User: The target is a CRISPR-associated protein from Thermococci.

Target sequence: MRAYITMLGRSTWALVNTYYAVVMNGYRPDKIYIFLENTHEGKLPQTVEALKIISEAYGFSPKIYWEIIEEDNFLEADEKIGTLLKTLKENKYEIAMDITSGKKALVVGAAIHALPLEIEHLFYLSLQDIEHSNRPYMMIPLHVQRLKDFMEGRRWRKL

Starting minibinder: GLEEFKKELKQMRLDYVALMLVRDTIDNSSLTAEETARKTKKYTKEFLVIEKKLLAEYKKKLNQ

This is the structural model for those sequences.
């Protein structure tokens, strides 16, 4: 069972383009968890639909969940993300986290919880040229976009 | 091989159609079922033109 945790921020395209890159590279989640502050709630319906469209193109249909957090309530976010990660690990889920989108404080807090649990993937979609940040993945030249997995070759192992 | 490349082209078609629908969904906040069906047919036809060119290019490389 595979889980994918992502954060909806100001740029819907950051979230969507990263998910497309992740799926294209072979990580196809059974469950998606979207964390967002209430200020971005209006973007949620089209975000959920975009994730469904991408998943269906690759022949799978994830269950999509979300948690809406009050703006700047980092204690609430920390508690909910930490609880989710523990639950997923207890249930033997393979876990990927996307840190491309979302407020920096939320992303850092989530990563601090995820790293001690040795999650399988920590994805970041890097853009080499800012001018392309508001375009679908296929409309941005491949040499401008790079999907990075901070857990690949950098896992905290018994060394 | 040619058959493996044809399988890749099929996935590229699905990707093209999916990403164009995603763009339209985000730009318009949603699409009706009728709009989705119409746009799927439109984008599929557009990709078939591209597919023809890509297949011809691949066959040319195989002969070199």
């Amino acid at each position: 069972m595979r889980a994918y945790i992502t954060m909806l921020g100001r740029s819907t395209w950051a979230l969507v383009n990263t998910y497309y890159a992740v799926v294209m590279n072979g990580y196809r989640p059974d469950k998606i968890y979207i964390f967002l502050e209430n200020t971005h709630e209006g973007k949620l319906p089209q975000t959920v639909e975009a994730l469904k469209i991408i998943s269906e193109a690759y022949g799978f249909s994830p269950k999509i969940y979300w948690e809406i957090i009050e703006e700047d309530n980092f204690l609430e976010a920390d508690e909910k993300i930490g609880t989710l990660l523990k639950t997923l690990k207890e249930n033997k889920y393979e876990i990927a986290m996307d840190i491309t989108s979302g407020k920096k404080a939320l992303v850092v807090g989530a990563a601090i919880h995820a790293l001690p649990l040795e999650i399988e993937h920590l994805f970041y979609l890097s853009l080499q040229d800012i001018e392309h940040s508001n375009r679908p993945y296929m409309m941005i030249p491949l040499h401008v976009q790079r999907l990075k997995d901070f857990m690949e070759g950098r896992r905290w192992r018994k060394l | 091989g040619l058959e493996e490349f044809k399988k890749e082209l099929k996935q590229m078609r699905l990707d093209y159609v999916a990403l164009m629908l995603v763009r339209d969904t985000i730009d318009n906040s949603s699409l009706t079922a009728e709009e989705t069906a119409r746009k799927t047919k439109k984008y599929t036809k557009e990709f078939l033109v591209i597919e023809k060119k890509l297949l011809a290019e691949y066959k040319k490389k195989l002969n070199q």

Advisor: Nothing here is measured; the structures and outcomes alike are computed predictions.

User: After the binder replacements Leu14Phe, Leu19Val and Leu21Tyr, does binding go down?

Advisor: Yes, predicted binding drops sharply. In the starting binder, all three sit on the first helix: Leu14 grazes target Ala57, Leu19 rests against target Tyr20 and Met138, and Leu21 against target Ile53. The mutant has no reliable placement, and no single replacement can be blamed. The start remains the working design.

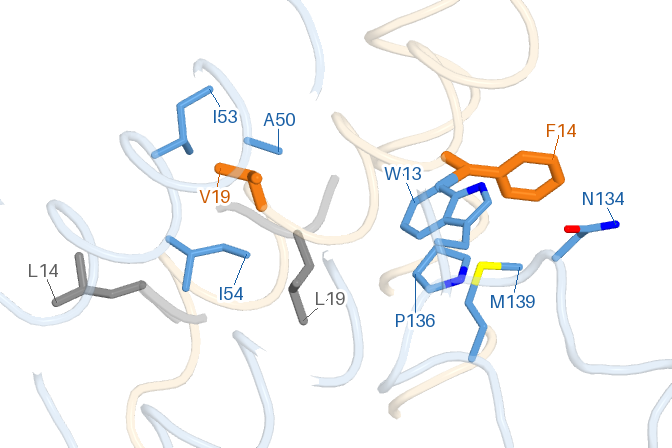
Leu19Val and Leu14Phe are shown with target Trp13, Ile54 and Pro136, with old side chains gray, new ones orange and target residues blue. Only one of the repeated predictions is pictured each time, with dashes for its possible hydrogen bonds; the text counts only contacts that most of the models share.

User: Do Gln11Leu, Tyr16Asp and Leu21Phe strengthen or weaken the complex?

Advisor: They are predicted to weaken it greatly. The original residues meet target Tyr58, Met138 and Ile53, respectively, while the mutant's position is uncertain. A charged aspartate may suit the methionine poorly, though its effect is not isolated.

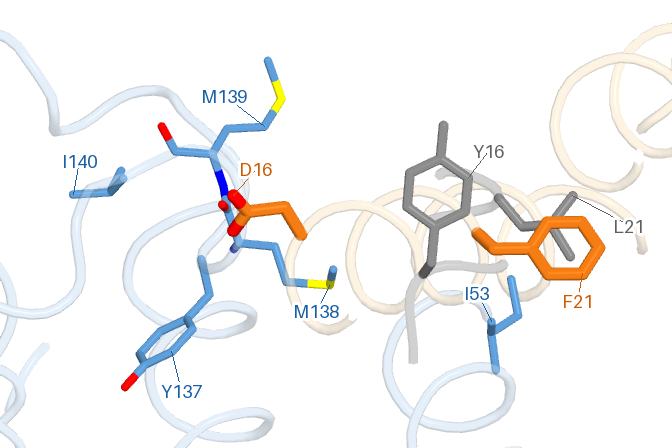
Leu21Phe and Tyr16Asp are overlaid on the working design's pose, with target Ile53 and Met138.

User: Is the Arg23Tyr mutant worse at binding than the working design?

Advisor: Yes, it is predicted to be far worse. Binder Arg23 lies against target Trp13 and Pro136, and with tyrosine no dependable pose emerges. Arginine's flexible chain and positive charge can both suit a tryptophan ring, which may be what tyrosine fails to replace.

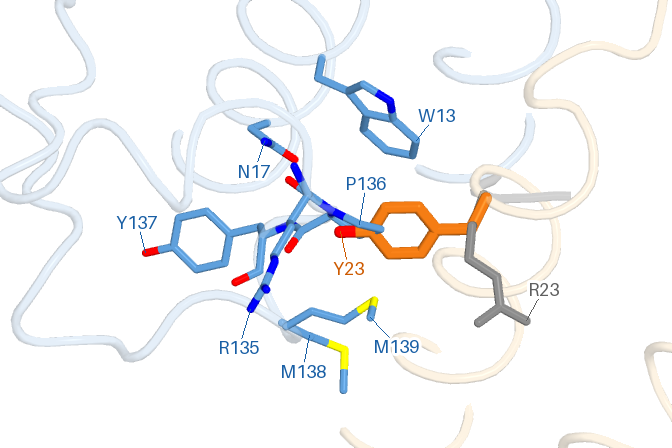
Arg23Tyr is overlaid on the working design's pose, with target Trp13 and Pro136.

User: With Leu19Val, Arg23Ile and Ile26Trp, does binding fall?

Advisor: Yes, computed binding falls steeply. Besides changing binder Leu19 and Arg23, this puts a bulky ring where Ile26 meets target Thr12 and Trp13. Crowding is plausible, but the mutant cannot be placed well enough to tell.

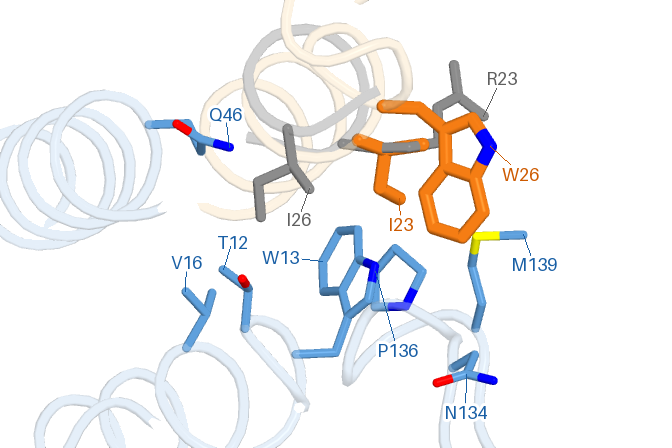
Ile26Trp and Arg23Ile are overlaid on the working design's pose, with target Thr12, Trp13 and Pro136.

User: Do Arg23Glu, Thr32Ser and Ile50Val make the complex stronger or weaker?

Advisor: Weaker, in the prediction, with no clear binding arrangement. Binder Thr32, in the loop, and Ile50, on the second helix, have no consistent target contact to lose. Suspicion therefore falls on the charge reversal beside target Trp13, although that is an inference.

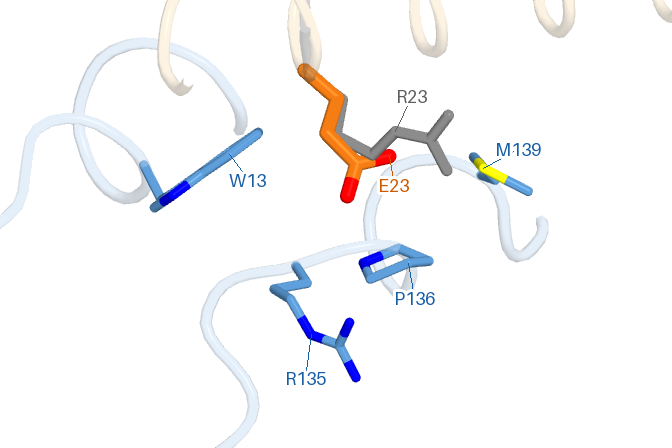
Arg23Glu is shown with target Trp13 and Pro136.

User: Does Leu21Phe alone bind worse than the working design?

Advisor: No, it is predicted to bind better, and it becomes the working design. Leucine sits against target Ile53, whereas phenylalanine only brushes it, so the local contact does not explain the gain. Elsewhere, binder Ile26 reaches target Val16 and binder Asn28 hydrogen-bonds to target Gln46, suggesting the helix settles a little differently.

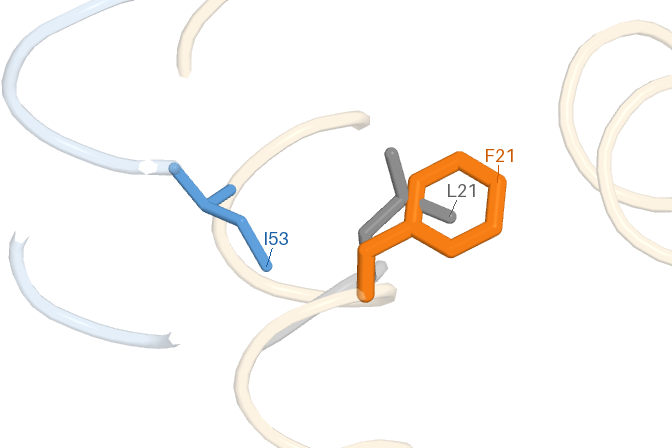
Leu21Phe is shown with target Ile53.

User: After Asp15Phe, Ala18Met and Arg23Gln, does binding decrease?

Advisor: Yes, modelled binding decreases greatly, and the pose becomes unreliable. Binder Asp15 hydrogen-bonds to target Tyr20 and Tyr58, which a phenylalanine side chain cannot do. Methionine adds bulk where Ala18 skims target Ile53 and Ala57, and glutamine removes the charge beside target Trp13. Any of these could contribute.

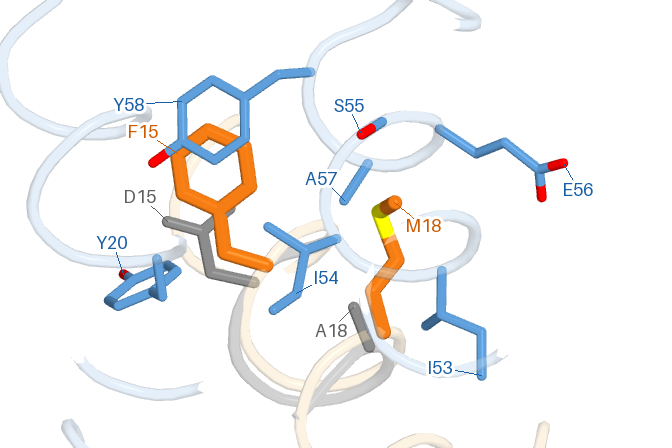
Asp15Phe and Ala18Met are overlaid on the working design's pose, with target Tyr20, Ile53, Ala57 and Tyr58.

User: Does Leu19Ser strengthen or weaken the complex?

Advisor: It strengthens the predicted complex and is carried forward. Leucine contacts target Tyr20, Ile54 and Met138, while serine lies against target Pro136. Binder Asp15 gains contact with target Met138 and a backbone hydrogen bond to target Tyr20, so a smaller residue may let this stretch sit closer. The gain comes despite binder Tyr16 leaving target Met138, binder Met20 leaving target Pro136, and binder Asn28 losing its bond to target Gln46.

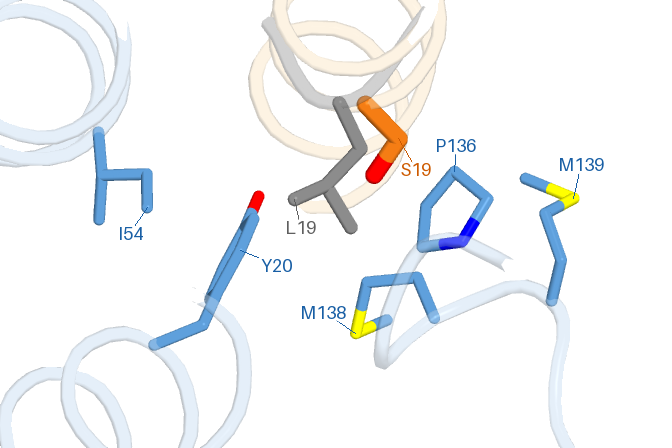
Leu19Ser is shown with target Tyr20, Ile54, Pro136 and Met138.

User: Is Ser19Phe a poorer binder than the working design?

Advisor: Yes, it is expected to be much poorer. Serine fits beside target Pro136, but the phenylalanine mutant finds no convincing placement. Together with serine's advantage over leucine, this suggests that room here is limited.

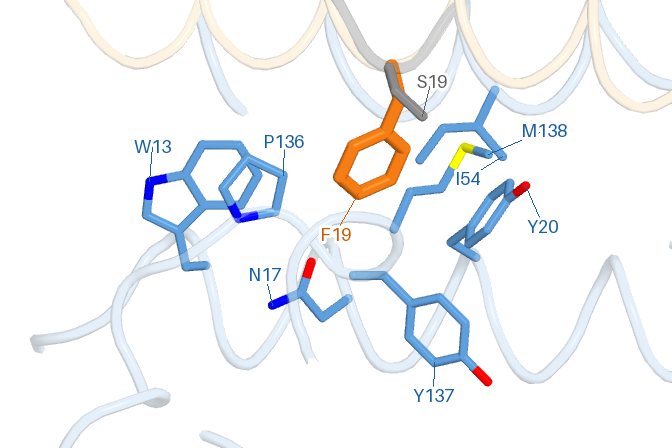
Ser19Phe is shown with target Tyr20, Pro136 and Met138.

User: Do Leu14Glu, Phe21Leu and Arg23Glu bring binding down?

Advisor: Yes, predicted binding goes far down. Binder position 14 still grazes target Ala57, position 21 keeps target Ile53, and Glu23 touches target Pro136 as well as Trp13. Binder Gln11 loses a hydrogen bond to the backbone of target Ala57. The new negative charges may be unfavorable, but the contacts explain little of so large a loss.

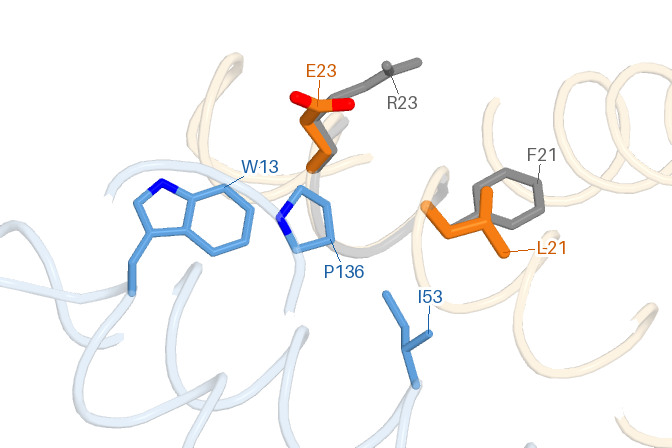
Arg23Glu and Phe21Leu are shown with target Trp13, Ile53 and Pro136.

User: Does Phe21Tyr tighten or loosen the complex?

Advisor: It loosens the modelled complex considerably. Either ring rests on target Ile53, but binder Gln11 again loses its bond to the target's Ala57 backbone. The added hydroxyl may be poorly accommodated near a nonpolar side chain, though the size of the effect is unexplained.

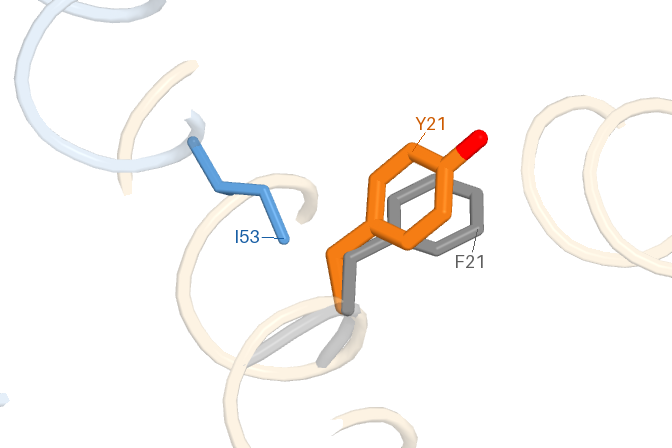
Phe21Tyr is shown with target Ile53.

User: Is the mutant with Phe21Leu, Ser29Gly and Ser30Ile worse than the working design?

Advisor: No, its predicted binding is better, and all three replacements are kept. Leu21 maintains the contact with target Ile53. In the binder's loop, neither serine steadily touches the target, whereas Gly29 brushes target Gln46 and Ile30 lies against target Pro45 and Glu49. Extending the interface with a nonpolar side chain plausibly helps, but the credit belongs to the set.

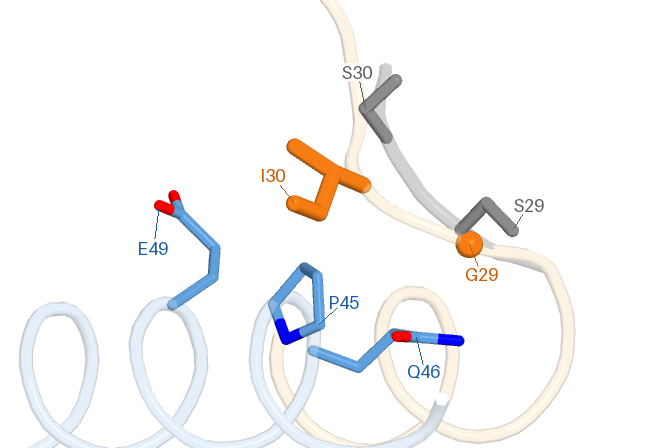
Ser30Ile and Ser29Gly are shown with target Pro45, Gln46 and Glu49.

User: After Ala18Ser, Arg23Leu and Thr25Ile, is binding lower?

Advisor: Yes, computed binding is far lower. Binder Leu23 retains target Trp13 and Pro136, Ile25 retains target Gln46 and Glu49, and Leu14 now rests on target Ala57. Ser18 hydrogen-bonds to target Tyr20, which alanine only skims, while binder Asp15 stops packing against that ring. A new hydrogen bond thus need not mean a better design.

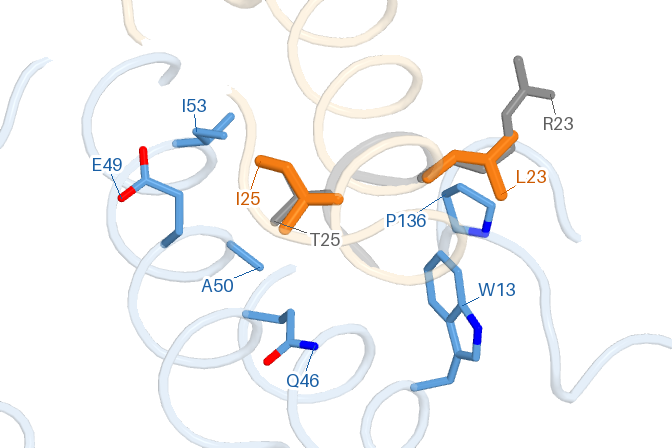
Thr25Ile and Arg23Leu are shown with target Trp13, Gln46, Glu49 and Pro136.

User: Does Asp27Asn strengthen or weaken the complex?

Advisor: It is predicted to do neither, so the working design keeps Asp27. Both side chains make only glancing contact with target Trp13, which suggests this charge matters little.

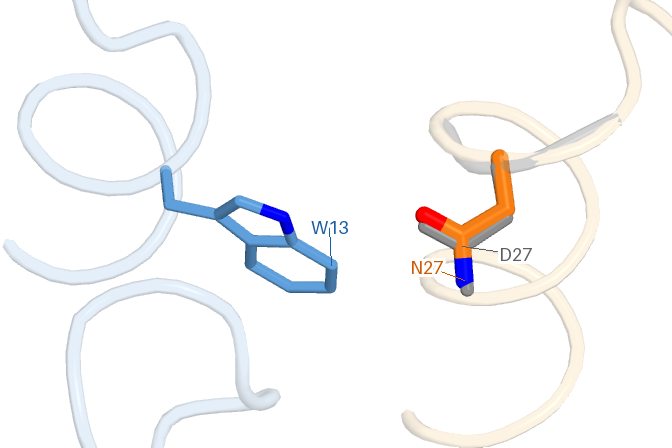
Asp27Asn is shown with target Trp13.

User: Does Arg23Phe bind less well than the working design?

Advisor: Yes, its predicted binding is worse. Phenylalanine touches target Trp13 and Pro136 as arginine does, but binder Ser19 loses its contact with that proline. As with tyrosine, an aromatic ring seems a poor substitute for a flexible, positive side chain.

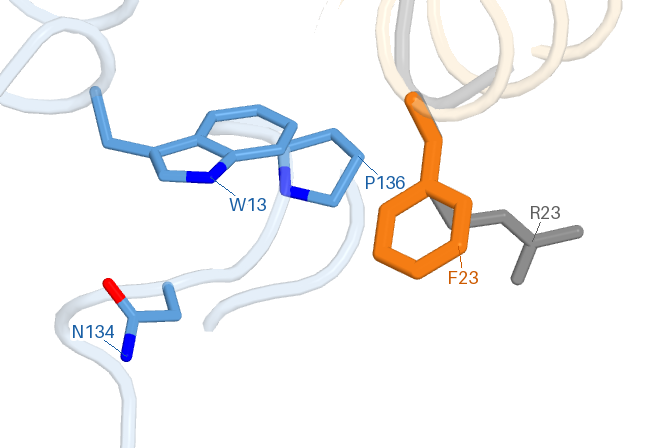
Arg23Phe is shown with target Trp13 and Pro136.

User: With Ala18Leu, Val22Phe and Arg23Leu, does binding decline?

Advisor: Yes, a large decline is predicted, leaving no trustworthy pose. Binder Val22 nestles among target Trp13, Ala50, Ile53 and Ile54, and Ala18 lies close to target Tyr20, Ile53 and Ala57. Enlarging both may hold the helix away, although losing binder Arg23 could also be responsible.

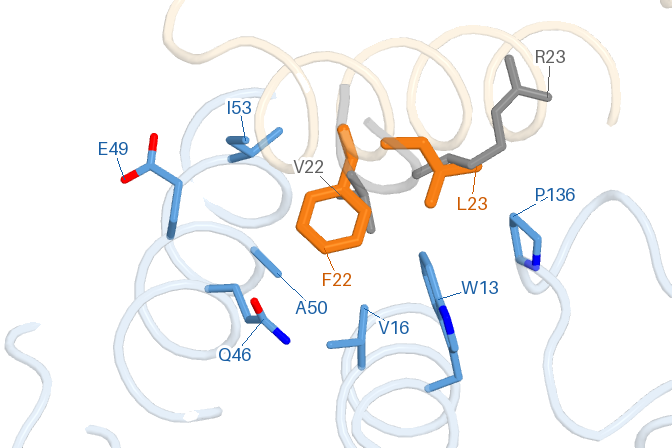
Val22Phe and Arg23Leu are shown with target Trp13, Ala50, Ile53 and Pro136.

User: Is the complex stronger or weaker with Asp15Val, Ala18Tyr and Ser19Tyr?

Advisor: Much weaker, as modelled, and its geometry is unresolved. Valine cannot reproduce the aspartate side chain's hydrogen bonds to target Tyr20 and Tyr58. The new tyrosines also replace small residues near target Ala57 and Pro136, so lost bonds and crowding may combine.

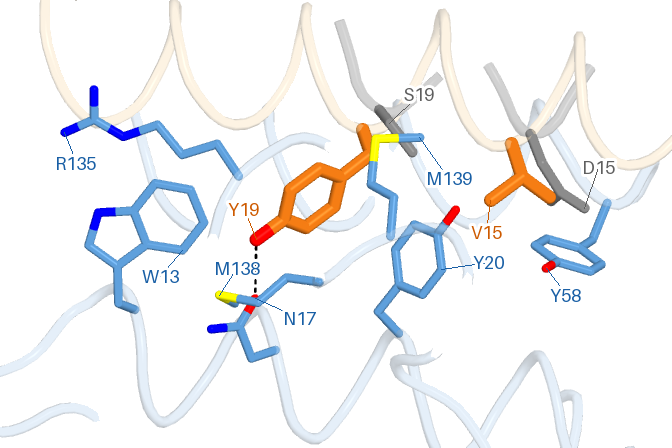
Asp15Val and Ser19Tyr are shown with target Tyr20, Tyr58 and Met138.

User: Is Asp15Asn worse at binding than the working design?

Advisor: No, they are predicted to be comparable, and Asp15 stays. Asparagine preserves the hydrogen bonds and packing with target Tyr20 and Tyr58, though not the contact with target Met138. Hydrogen bonding appears to matter more here than negative charge.

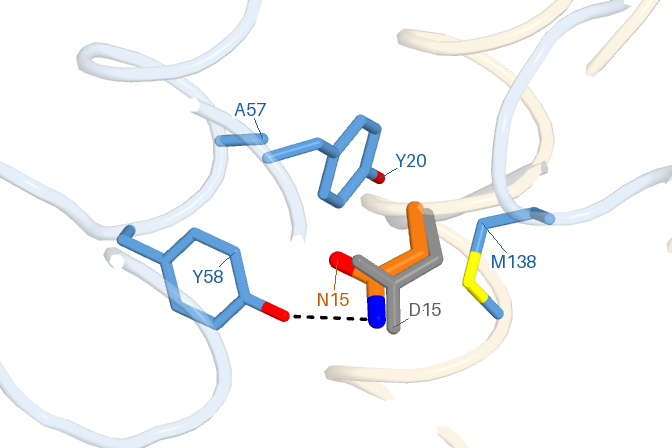
Asp15Asn is shown with target Tyr20, Tyr58 and Met138.

User: Which design comes out best overall?

Advisor: The one carrying Leu19Ser, Ser29Gly and Ser30Ile, with position 21 back at leucine. It is predicted to bind far better than the start, with a confidently modelled interface.

Its sequence: GLEEFKKELKQMRLDYVASMLVRDTIDNGILTAEETARKTKKYTKEFLVIEKKLLAEYKKKLNQ

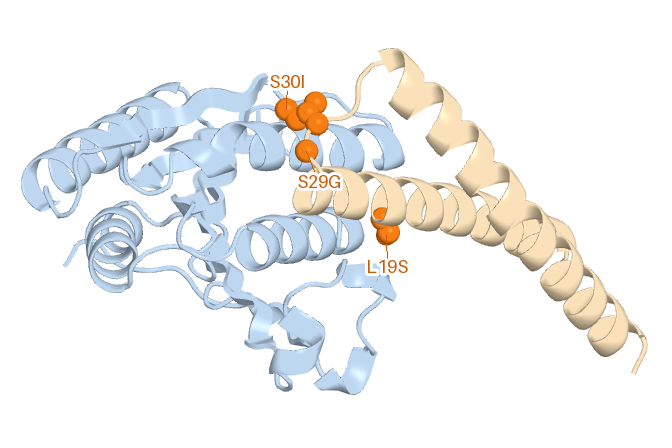
The whole complex is shown with the target pale blue, the binder pale orange and side chains that differ from the start as orange spheres.

User: What does this target want from a binder?

Advisor: The predictions favor a helix with a hydrogen-bonding aspartate or asparagine at position 15, facing target Tyr20 and Tyr58. They also favor a small residue such as serine at 19, beside target Pro136, and arginine at 23, against target Trp13 and Pro136.

In the best design, binder Val22 and Ile26 supply nonpolar packing around target Trp13, while leucine or phenylalanine serves at 21 beside target Ile53. Binder Gln11 meets target Tyr58, binder Tyr16 and Met20 meet target Met139, and binder Thr25 meets target Gln46 and Glu49. A loop with Gly29 and Ile30, favored together with Leu21, extends the interface to target Pro45.

The predictions argue against a bulky ring at binder position 19, tyrosine at 21 and aromatic replacements for Arg23; indeed, every mutant lacking that arginine fares worse. Nonpolar residues at 15 and larger ones at 18, 22 or 26 also look unfavorable, though that evidence comes only from combined replacements.